This post follows a nanobody against the DUF4907 domain-containing protein from Flavobacterium, one design at a time. Residues are numbered straight along each chain as shown.

Target sequence: MKNQFIVVLIIVCLIGCRKEPQFSTATFQTRNGWGYTIAINKKVVIKQSIIPTVVGNQSFVTKKEALKTAAVVLRKLKRFGNPTLTKNEIDSLQITYQHE

Starting nanobody: QVQLQESGGGLVQPGGSLRLSCSASGSISNFILVGWYRQALGKQRELVANIFSTGFTMYIDSVKGRFTISRDNAKNMVYLQMNSLKPEDTAVYFCNAFTQRGGRGYQAEQYWGQGTQVTVSS

This is the structural model for those sequences.
């Protein structure tokens, strides 16, 4: 019985000592600009080709703006499990887009 | 439209175990991620664990090693195995899912279950 307890504790320790997940962001070119991806261990889990909440299916004008937005999404995903942005959050990022 | 329904909550003594289940009306293979959140009385709802479409899992530090999230795509079920339960785990537990409508270009939509109570008390 103690030996089974020790084996269970060792298994839990080995799981807890496993390599941490490797999150990454990247950009990709769209027809009209840039989008971002979020990957875990090099597998894409989110692909976003247009600026969230903005009318007209507009892509990000620059890689820098796409990456800035992806960084916020990744932080929300890791801390809160929520990969979505509100209009207020997009507005706070001061992303360049055409107002129609 | 996606509907989520939790089950498996209840009263358990400290150190005990419970297994929560979440059934979905749509195929969970289409979800970007599915997870469990909890809300204790007077507190904000917090993430507990999630599982991505790729099978990768995440846990908050306070449940690591005690809780295990899993999914069964054939049965459209997501599970939370909760072991070594503590009074601090007492909360309403909610199933949650994110899916992308129509393609990968649009922002994901979020769906919630109605919650199941877990009470850990002597």
């Amino acid at each position: 019985m103690k030996n089974q307890f020790i084996v269970v504790l060792i298994i839990v320790c080995l799981i807890g000592c496993r390599k941490e997940p490797q999150f990454s962001t990247a950009t990709f070119q769209t027809r009209n600009g840039w989008g971002y991806t979020i990957a875990i261990n090099k597998k894409v889990v989110i692909k976003q080709s247009i600026i969230p909440t903005v009318v007209g299916n507009q892509s990000f004008v620059t890689k820098k703006e796409a990456l800035k937005t992806a960084a916020v999404v990744l932080r929300k995903l890791k801390r809160f499990g929520n990969p979505t942005l509100t209009k207020n959050e997009i507005d706070s990022l001061q992303i360049t887009y055409q107002h129609e | 439209q996606v509907q989520l329904q939790e089950s498996g909550g209840g009263l358990v003594q400290p150190g005990g175990s419970l297994r929560l289940s979440c059934s979905a009306s749509g195929s969970i293979s289409n979800f970007i991620l599915v997870g469990w959140y909890r809300q204790a009385l007077g507190k904000q709802r917090e993430l507990v664990a999630n599982i991505f479409s790729t099978g990768f899992t995440m846990y908050i530090d306070s449940v690591k090693g005690r809780f295990t999230i899993s999914r069964d795509n054939a049965k459209n079920m997501v599970y939370l195995q909760m072991n070594s339960l503590k009074p601090e785990d007492t909360a309403v537990y909610f199933c949650n899912a994110f899916t992308q409508r129509g393609g990968r270009g649009y922002q994901a939509e979020q769906y919630w279950g109605q919650g199941t109570q877990v009470t850990v008390s002597s």

Everything here is computed: the structures are models, and each verdict comes from a predicted interface rather than a laboratory assay, so whether any of these designs really binds is unknown.

## Design 1: F52L

Here is the predicted call for F52L: binding is down. The starting nanobody stays the incumbent.

Phe52 sits in CDR2, where its aromatic ring lies against the target's Ile40, Val45 and Leu77. Leu52 keeps Ile40 but otherwise turns to the target's Pro21 and Phe23. Around it, the binder's Phe56 loses its own contact with Ile40, and Tyr37 gives up a hydrogen bond to the backbone of the target's Gly81. The binder's Ile32 and Leu33 pick up some new contacts, evidently not enough to compensate. A likely reason is size: leucine is still greasy, but it is smaller than phenylalanine and has no flat ring to cover this hydrophobic patch.

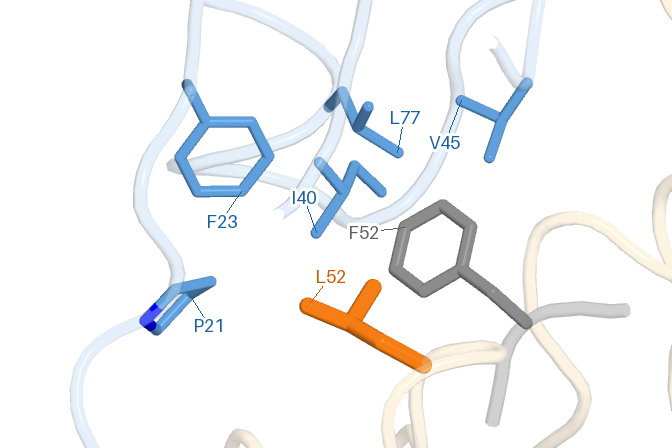
Close-up of F52L, with the old side chain in gray, the new one in orange and the target's Pro21, Phe23, Ile40, Val45 and Leu77 in blue. Only one of the repeated predictions is pictured each time, with dashes for its possible hydrogen bonds; some don't hold up in repeat predictions, and the text doesn't count them.

## Design 2: Y106G

Against the starting nanobody, Y106G is predicted to leave a better binder. It becomes the incumbent, and glycine at 106 is carried forward.

Tyr106 is in CDR3, the long loop that runs beside the target's strand around Lys47 and Gln48. Its side chain rests on the target's Ile50. Gly106 has no side chain to offer, but its backbone now hydrogen-bonds to the target's Gln48. Next door, the binder's Gly105 forms a backbone-to-backbone hydrogen bond with Lys47, and Gln100 bonds to Gln48. The binder's Asn50 also reaches the backbone of Gly81. There are losses too, including contacts from Thr54 to Lys43 and from Phe98 to Asn82. The inference is that removing a bulky side chain lets the loop settle closer to the strand, trading one greasy contact for several polar ones.

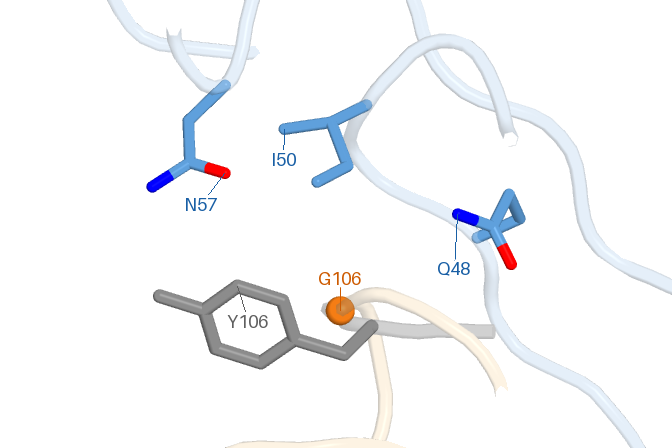
Close-up of Y106G, with the target's Gln48, Ile50 and Asn57 drawn.

## Design 3: G105L

With G105L installed, the binder is predicted to prove inferior. The incumbent keeps its glycine.

In the incumbent, Gly105 works entirely through its backbone, pairing with the target's Lys47 and Ser49. Leu105 has a side chain that touches Lys47 and Gln48, and its backbone bonds to Gln48 instead. The neighboring Gln107 suffers: it loses its contacts with the target's Ile50 and Pro52, along with a hydrogen bond to the backbone of Ile51. Three contacts elsewhere return, from the binder's Tyr37, Thr54 and Phe98, without rescuing the prediction. Leucine's bulk probably holds the loop away from the strand it had been pairing with.

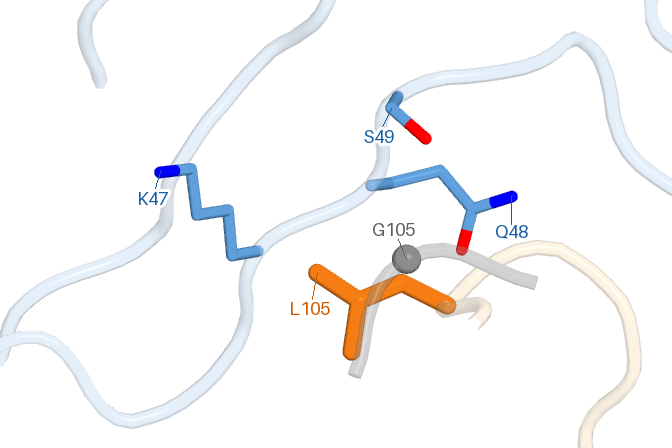
Close-up of G105L, with the target's Lys47, Gln48 and Ser49 drawn.

## Design 4: F56T

Here is the predicted call for F56T: binding is down. Phe56 stays in the incumbent.

Phe56 belongs to CDR2 and lies over the target's Pro21 and Ile40. Thr56 still meets Ile40 and adds Val45, but lets go of Pro21. The whole nanobody also sits differently on the target in this model, and the hydrogen bonds from Gly105 to Lys47 and Ser49, and from Gly106 to Gln48, disappear. With so much moving at once, the local contacts tell only part of the story. One plausible contribution is polarity: threonine carries a hydroxyl group into a patch made mostly of greasy side chains.

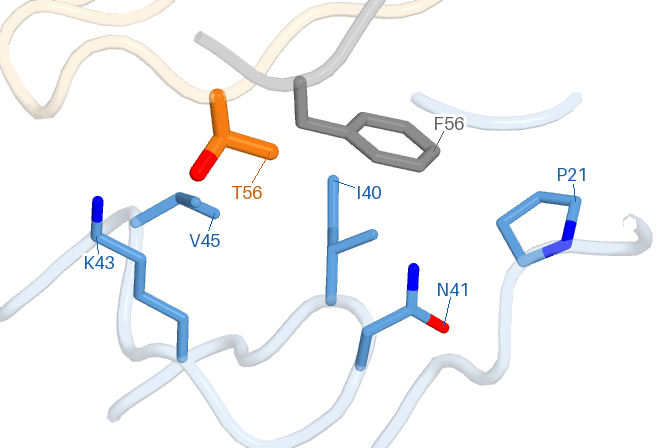
Close-up of F56T, with the target's Pro21, Ile40, Asn41, Lys43 and Val45 drawn.

## Design 5: G105N

Against the incumbent, G105N is predicted to leave a poorer binder, so glycine stays at 105.

This substitution returns to the CDR3 glycine whose backbone pairs with the target's Lys47 and Ser49. Asparagine is polar where leucine was greasy, yet the pairing goes again. What remains is a slight brush against the target's Gln48 and Ile50. Gln107 is disturbed as well, losing its contact with Ile50 and its hydrogen bonds to the backbone of Ile51 and Thr53. Since a greasy and a polar side chain both disappoint here, the simplest inference is that the trouble lies in having a side chain of any real size.

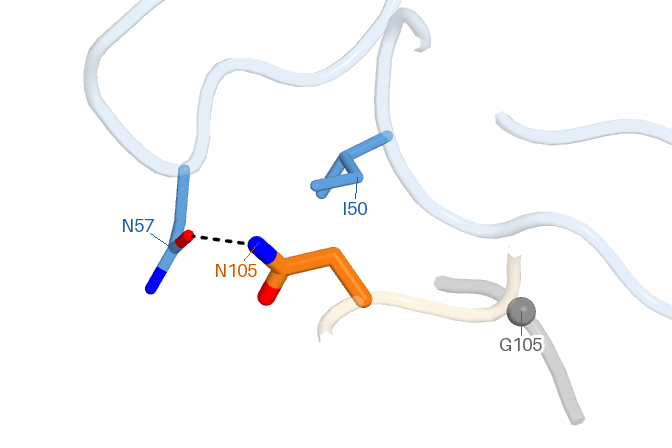
Close-up of G105N, with the old binder laid onto the new pose and the target's Ile50 and Asn57 drawn.

## Design 6: F56Y/G106T

With F56Y/G106T installed, the binder is predicted to prove inferior. Neither substitution is kept.

Tyr56 touches the same two target residues as Phe56 did, Pro21 and Ile40. Thr106 changes more: the backbone hydrogen bond from Gly106 to the target's Gln48 is gone, replaced by only light contact with Gln48 and Ile50. The binder's Gln100 loses its bond to Gln48, and Asn50 loses its bond to the backbone of Gly81. Those losses hint that threonine's added bulk at 106 is the more awkward half. The two substitutions arrive together, though, so the blame can't be divided with certainty.

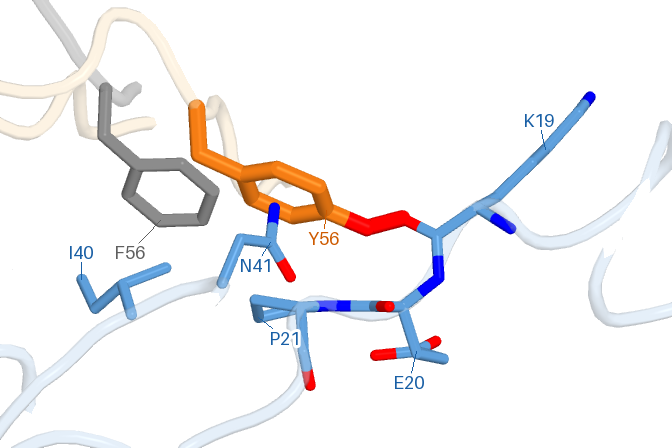
Close-up of F56Y, with the target's Lys19, Glu20, Pro21, Ile40 and Asn41 drawn.

## Design 7: N50K/R104N

Here is the predicted call for N50K/R104N: binding is down. The incumbent keeps both Asn50 and Arg104.

Asn50, in CDR2, hydrogen-bonds through its side chain to the backbone of the target's Gly81. Lys50 keeps that bond and adds another to the backbone of Leu77, which looks like a gain on paper. Over in CDR3, Arg104 bonds to the backbone of the target's Val44, while the shorter Asn104 gives that up and rests against Lys47. The binder's framework residue Leu47 also loses touch with Gly81. These contacts are close to an even trade and don't explain the verdict, nor do they show which substitution is responsible.

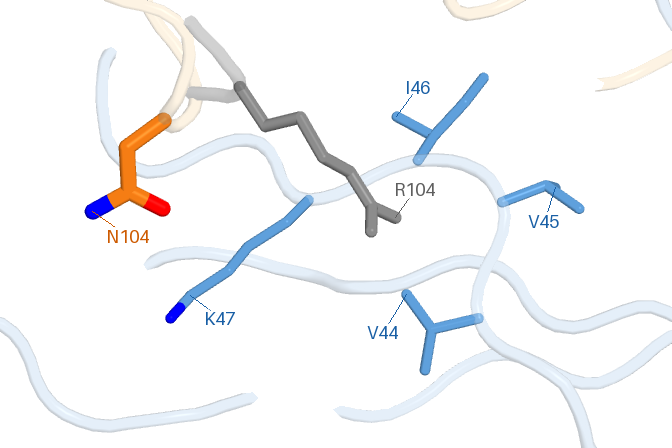
Close-up of R104N, with the target's Val44, Val45, Ile46 and Lys47 drawn.

## Design 8: G105P

Against the incumbent, G105P is predicted to leave a poorer binder. Gly105 is retained.

Pro105 makes no lasting contact with the target, so all the backbone pairing with Lys47 and Ser49 is lost. The nanobody also settles into a different position. Gly106 and Gln100 both lose their hydrogen bonds to the target's Gln48, and Gln107 leaves Ile50. New contacts appear elsewhere, including a bond from the binder's Gln110 to Thr84. Proline's ring ties up its own backbone, leaving it less able to hydrogen-bond, which is a reasonable explanation at a position that works through its backbone.

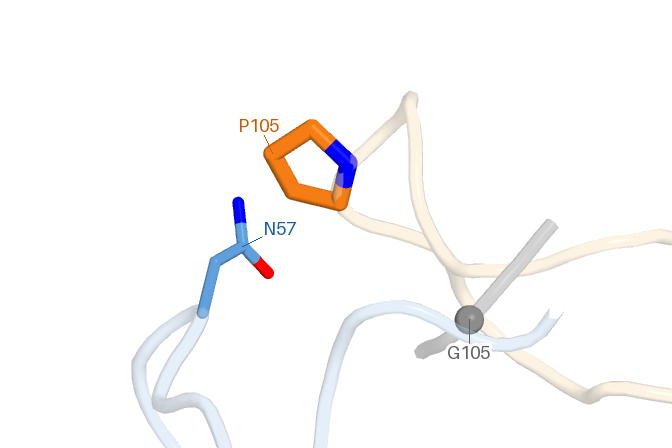
Close-up of G105P, with the old binder laid onto the new pose and the target's Asn57 drawn.

## Design 9: R104Y/A108M

With R104Y/A108M installed, the binder is predicted to prove superior. It becomes the incumbent, carrying both substitutions along with Gly106.

Both residues are in CDR3. Arg104 had a hydrogen bond to the backbone of the target's Val44; Tyr104 gives it up and finds no settled partner. Ala108 had only grazed Thr84, whereas Met108 lies against both Pro83 and Thr84. Further off, the binder's Tyr37 regains a bond to the backbone of Phe80, Thr54 touches Lys43 and Phe98 reaches Asn82, while Gly105 loses its pairing with Lys47. The visible local gain is at 108, where methionine offers more greasy surface than alanine. Even so, the pair was made together, and the improvement belongs to both until something separates them.

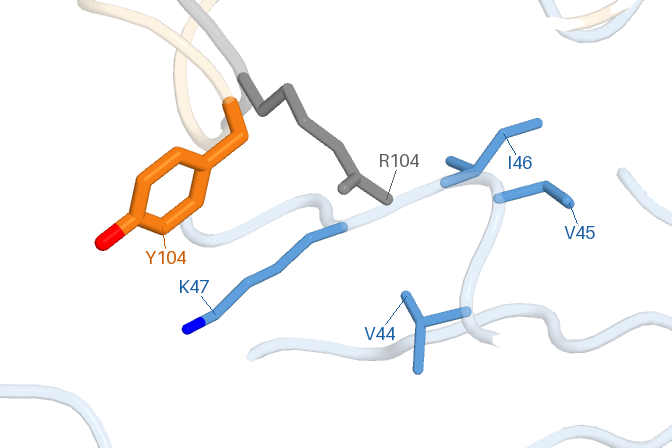
Close-up of R104Y, with the target's Val44, Val45, Ile46 and Lys47 drawn.

## Design 10: Y104F

Here is the predicted call for Y104F: binding is flat. The incumbent keeps Tyr104.

The two side chains differ only by a hydroxyl group. Tyr104 has no settled contact with the target, while Phe104 rests on Lys47. That extra touch brings no predicted benefit. The inference is modest: the hydroxyl doesn't seem to matter here, and an aromatic ring is tolerated with or without it.

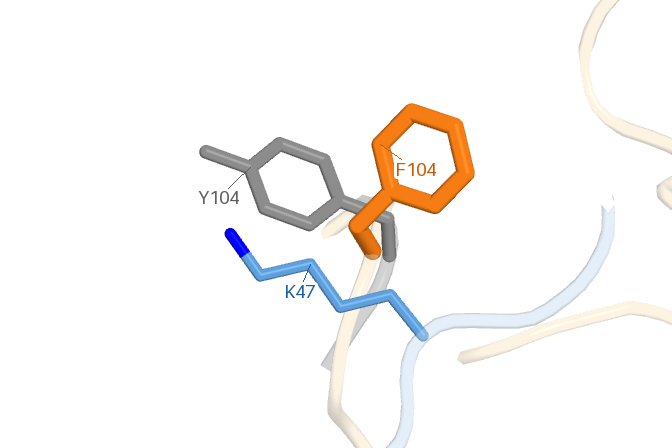
Close-up of Y104F, with the target's Lys47 drawn.

## Design 11: F56V

Against the incumbent, F56V is predicted to leave an equivalent binder. It isn't carried forward, so Phe56 remains.

Val56 gives up the target's Pro21, keeps Ile40 and gains Val45, the same pair of residues that Thr56 touched. Nearby, the binder's Thr54 forms a backbone hydrogen bond to Lys43, and Met58 reaches Leu77. Valine and threonine are close in size, but valine is greasy. Its milder outcome suggests that this spot cares more about a nonpolar side chain than about an aromatic one, although the two were tested in different versions of the nanobody.

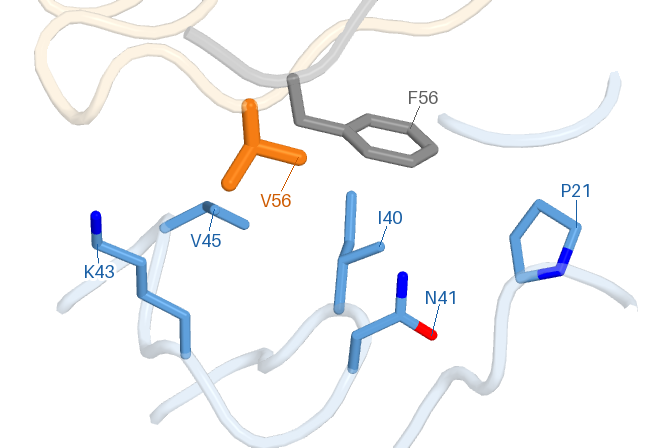
Close-up of F56V, with the target's Pro21, Ile40, Asn41, Lys43 and Val45 drawn.

## Design 12: I32L

With I32L installed, the binder is predicted to prove equivalent. Ile32 stays in the incumbent.

Ile32 is in CDR1, at the edge of the interface, where it only skims the target's Val45 and Ile46. Leu32 makes firmer contact with Ile46, and nothing else of note changes. The two side chains are equally greasy and the same size, which probably explains why the exchange is neutral.

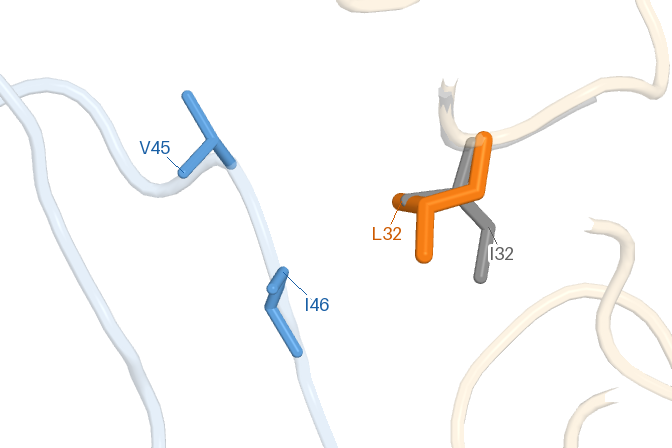
Close-up of I32L, with the target's Val45 and Ile46 drawn.

## Design 13: I32Y/Y104Q

Here is the predicted call for I32Y/Y104Q: binding is down. Both substitutions are dropped.

Tyr32 reaches further than Ile32, touching the target's Ile46 and Pro83. Gln104 has slight contact with Lys47, where Tyr104 had nothing settled. Gly105 even recovers its backbone pairing with Lys47, and the one listed loss is a light contact from the binder's Thr54 to Val45. By contacts alone this looks like an improvement, so they don't account for the prediction. Nor can the two substitutions be told apart.

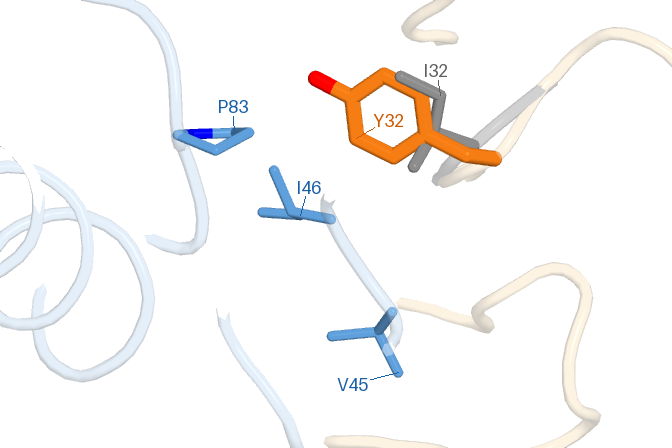
Close-up of I32Y, with the target's Val45, Ile46 and Pro83 drawn.

## Design 14: M108I

Against the incumbent, M108I is predicted to leave a better binder. It becomes the new incumbent, with Ile108 joining Tyr104 and Gly106.

Met108 had covered the target's Pro83 and Thr84; Ile108 touches only Thr84. Meanwhile, Gly105 regains its backbone hydrogen bond with Lys47, and the binder's Thr54 lets go of Lys43. Ile108 is shorter than methionine but just as greasy, so it may fit this part of the loop with less crowding. That is a tentative reading, since the side chain itself makes fewer contacts than before.

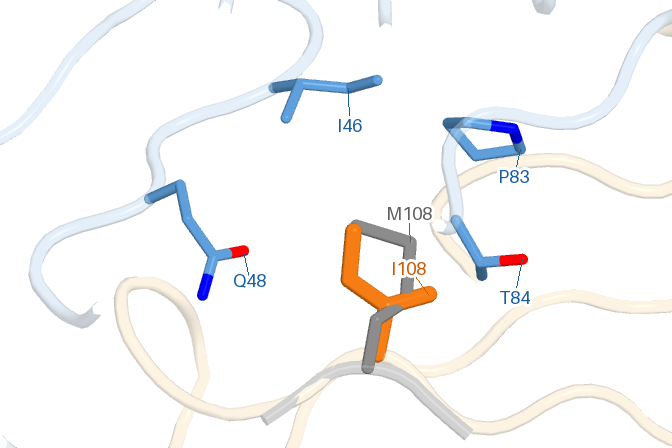
Close-up of M108I, with the target's Ile46, Gln48, Pro83 and Thr84 drawn.

## Design 15: F31I/T54I

With F31I/T54I installed, the binder is predicted to prove equivalent. The incumbent keeps Phe31 and Thr54.

Residue 31, in CDR1, has no settled contact with the target as either phenylalanine or isoleucine. In CDR2, Thr54 lightly touches the target's Val44 and Val45, while Ile54 makes fuller contact with Lys43 and Val45. In CDR3, Tyr104 gains a backbone hydrogen bond to Ser49 as Gly105 loses its pairing with Ile50. Extra greasy contact at 54 may be offset by that loss, but with two substitutions at once, opposing effects could also be hidden.

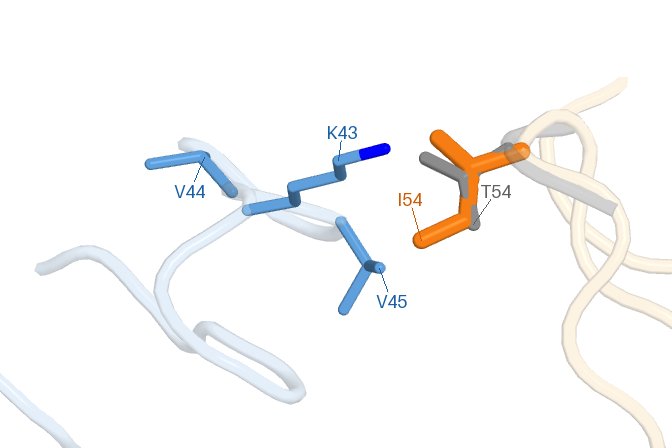
Close-up of T54I, with the target's Lys43, Val44 and Val45 drawn.

## Design 16: F98I/Q110T

Here is the predicted call for F98I/Q110T: binding is down, and by a large margin. Neither substitution is kept.

Phe98, in CDR3, lies across the target's Asn82, Pro83 and Thr84. Ile98 still touches Pro83 and Thr84 but loses Asn82. Gln110 had grazed Asn82, and Thr110 grazes Thr84 instead. Gly105 also loses its pairing with Ile50, while Asn50 gains a bond to the backbone of Gly81. The loss of phenylalanine's broad aromatic ring is the likelier source of so large a drop, but the pair was never split, and the contact changes look small beside the outcome.

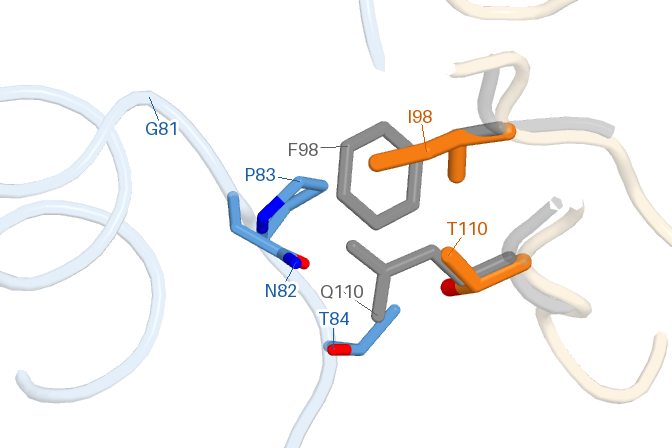
Close-up of F98I/Q110T, with the target's Gly81, Asn82, Pro83 and Thr84 drawn.

## The best design

The overall best is the version with R104Y, Y106G and A108I relative to the start. It is predicted to be a far better binder than the starting nanobody.

Final nanobody: QVQLQESGGGLVQPGGSLRLSCSASGSISNFILVGWYRQALGKQRELVANIFSTGFTMYIDSVKGRFTISRDNAKNMVYLQMNSLKPEDTAVYFCNAFTQRGGYGGQIEQYWGQGTQVTVSS

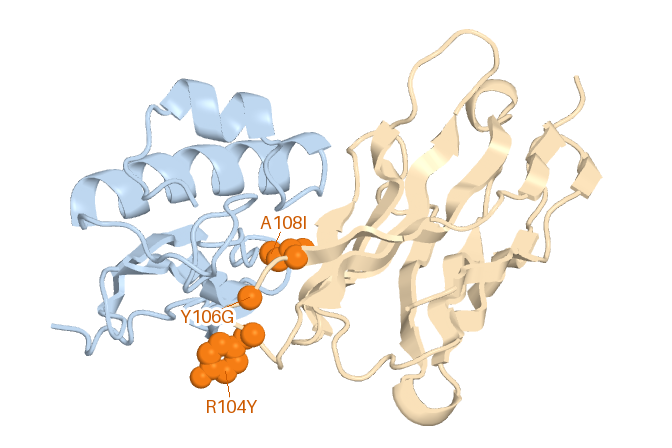
The whole final complex, with the target in pale blue, the binder in pale orange and the side chains that differ from the start as orange spheres.

## What this target wants from a binder

The predictions favor a CDR3 that lies close along the target's strand and the loop after it, from Lys47 to Thr53. Binder position 105 should be glycine: leucine, asparagine and proline all did worse. Position 106 also favors glycine, which beat tyrosine outright; threonine there fared worse, though only alongside another substitution. In the final model, Gln100 and Gln107 add hydrogen bonds to this same stretch, so they are sensible to keep, although neither was varied.

CDR2 faces a greasy patch around the target's Pro21, Ile40, Val45 and Leu77. Position 52 favors phenylalanine over leucine. Position 56 needs a nonpolar side chain, with valine doing as well as phenylalanine and threonine doing worse.

Around the target's Asn82, Pro83 and Thr84, keep the aromatic Phe98; replacing it, together with Gln110, brought the steepest predicted fall. Position 108 favors a greasy side chain, with isoleucine ahead of methionine. At 104, tyrosine and phenylalanine look interchangeable, while the polar asparagine and glutamine appeared only in pairs that did worse.

The edge is more forgiving. Leucine can replace isoleucine at 32, and the paired changes at 31 and 54 made no net difference. Above all, avoid side chains that crowd the glycines of CDR3, and don't judge a substitution by its number of new contacts: several designs gained contacts and were still predicted to bind no better, or worse.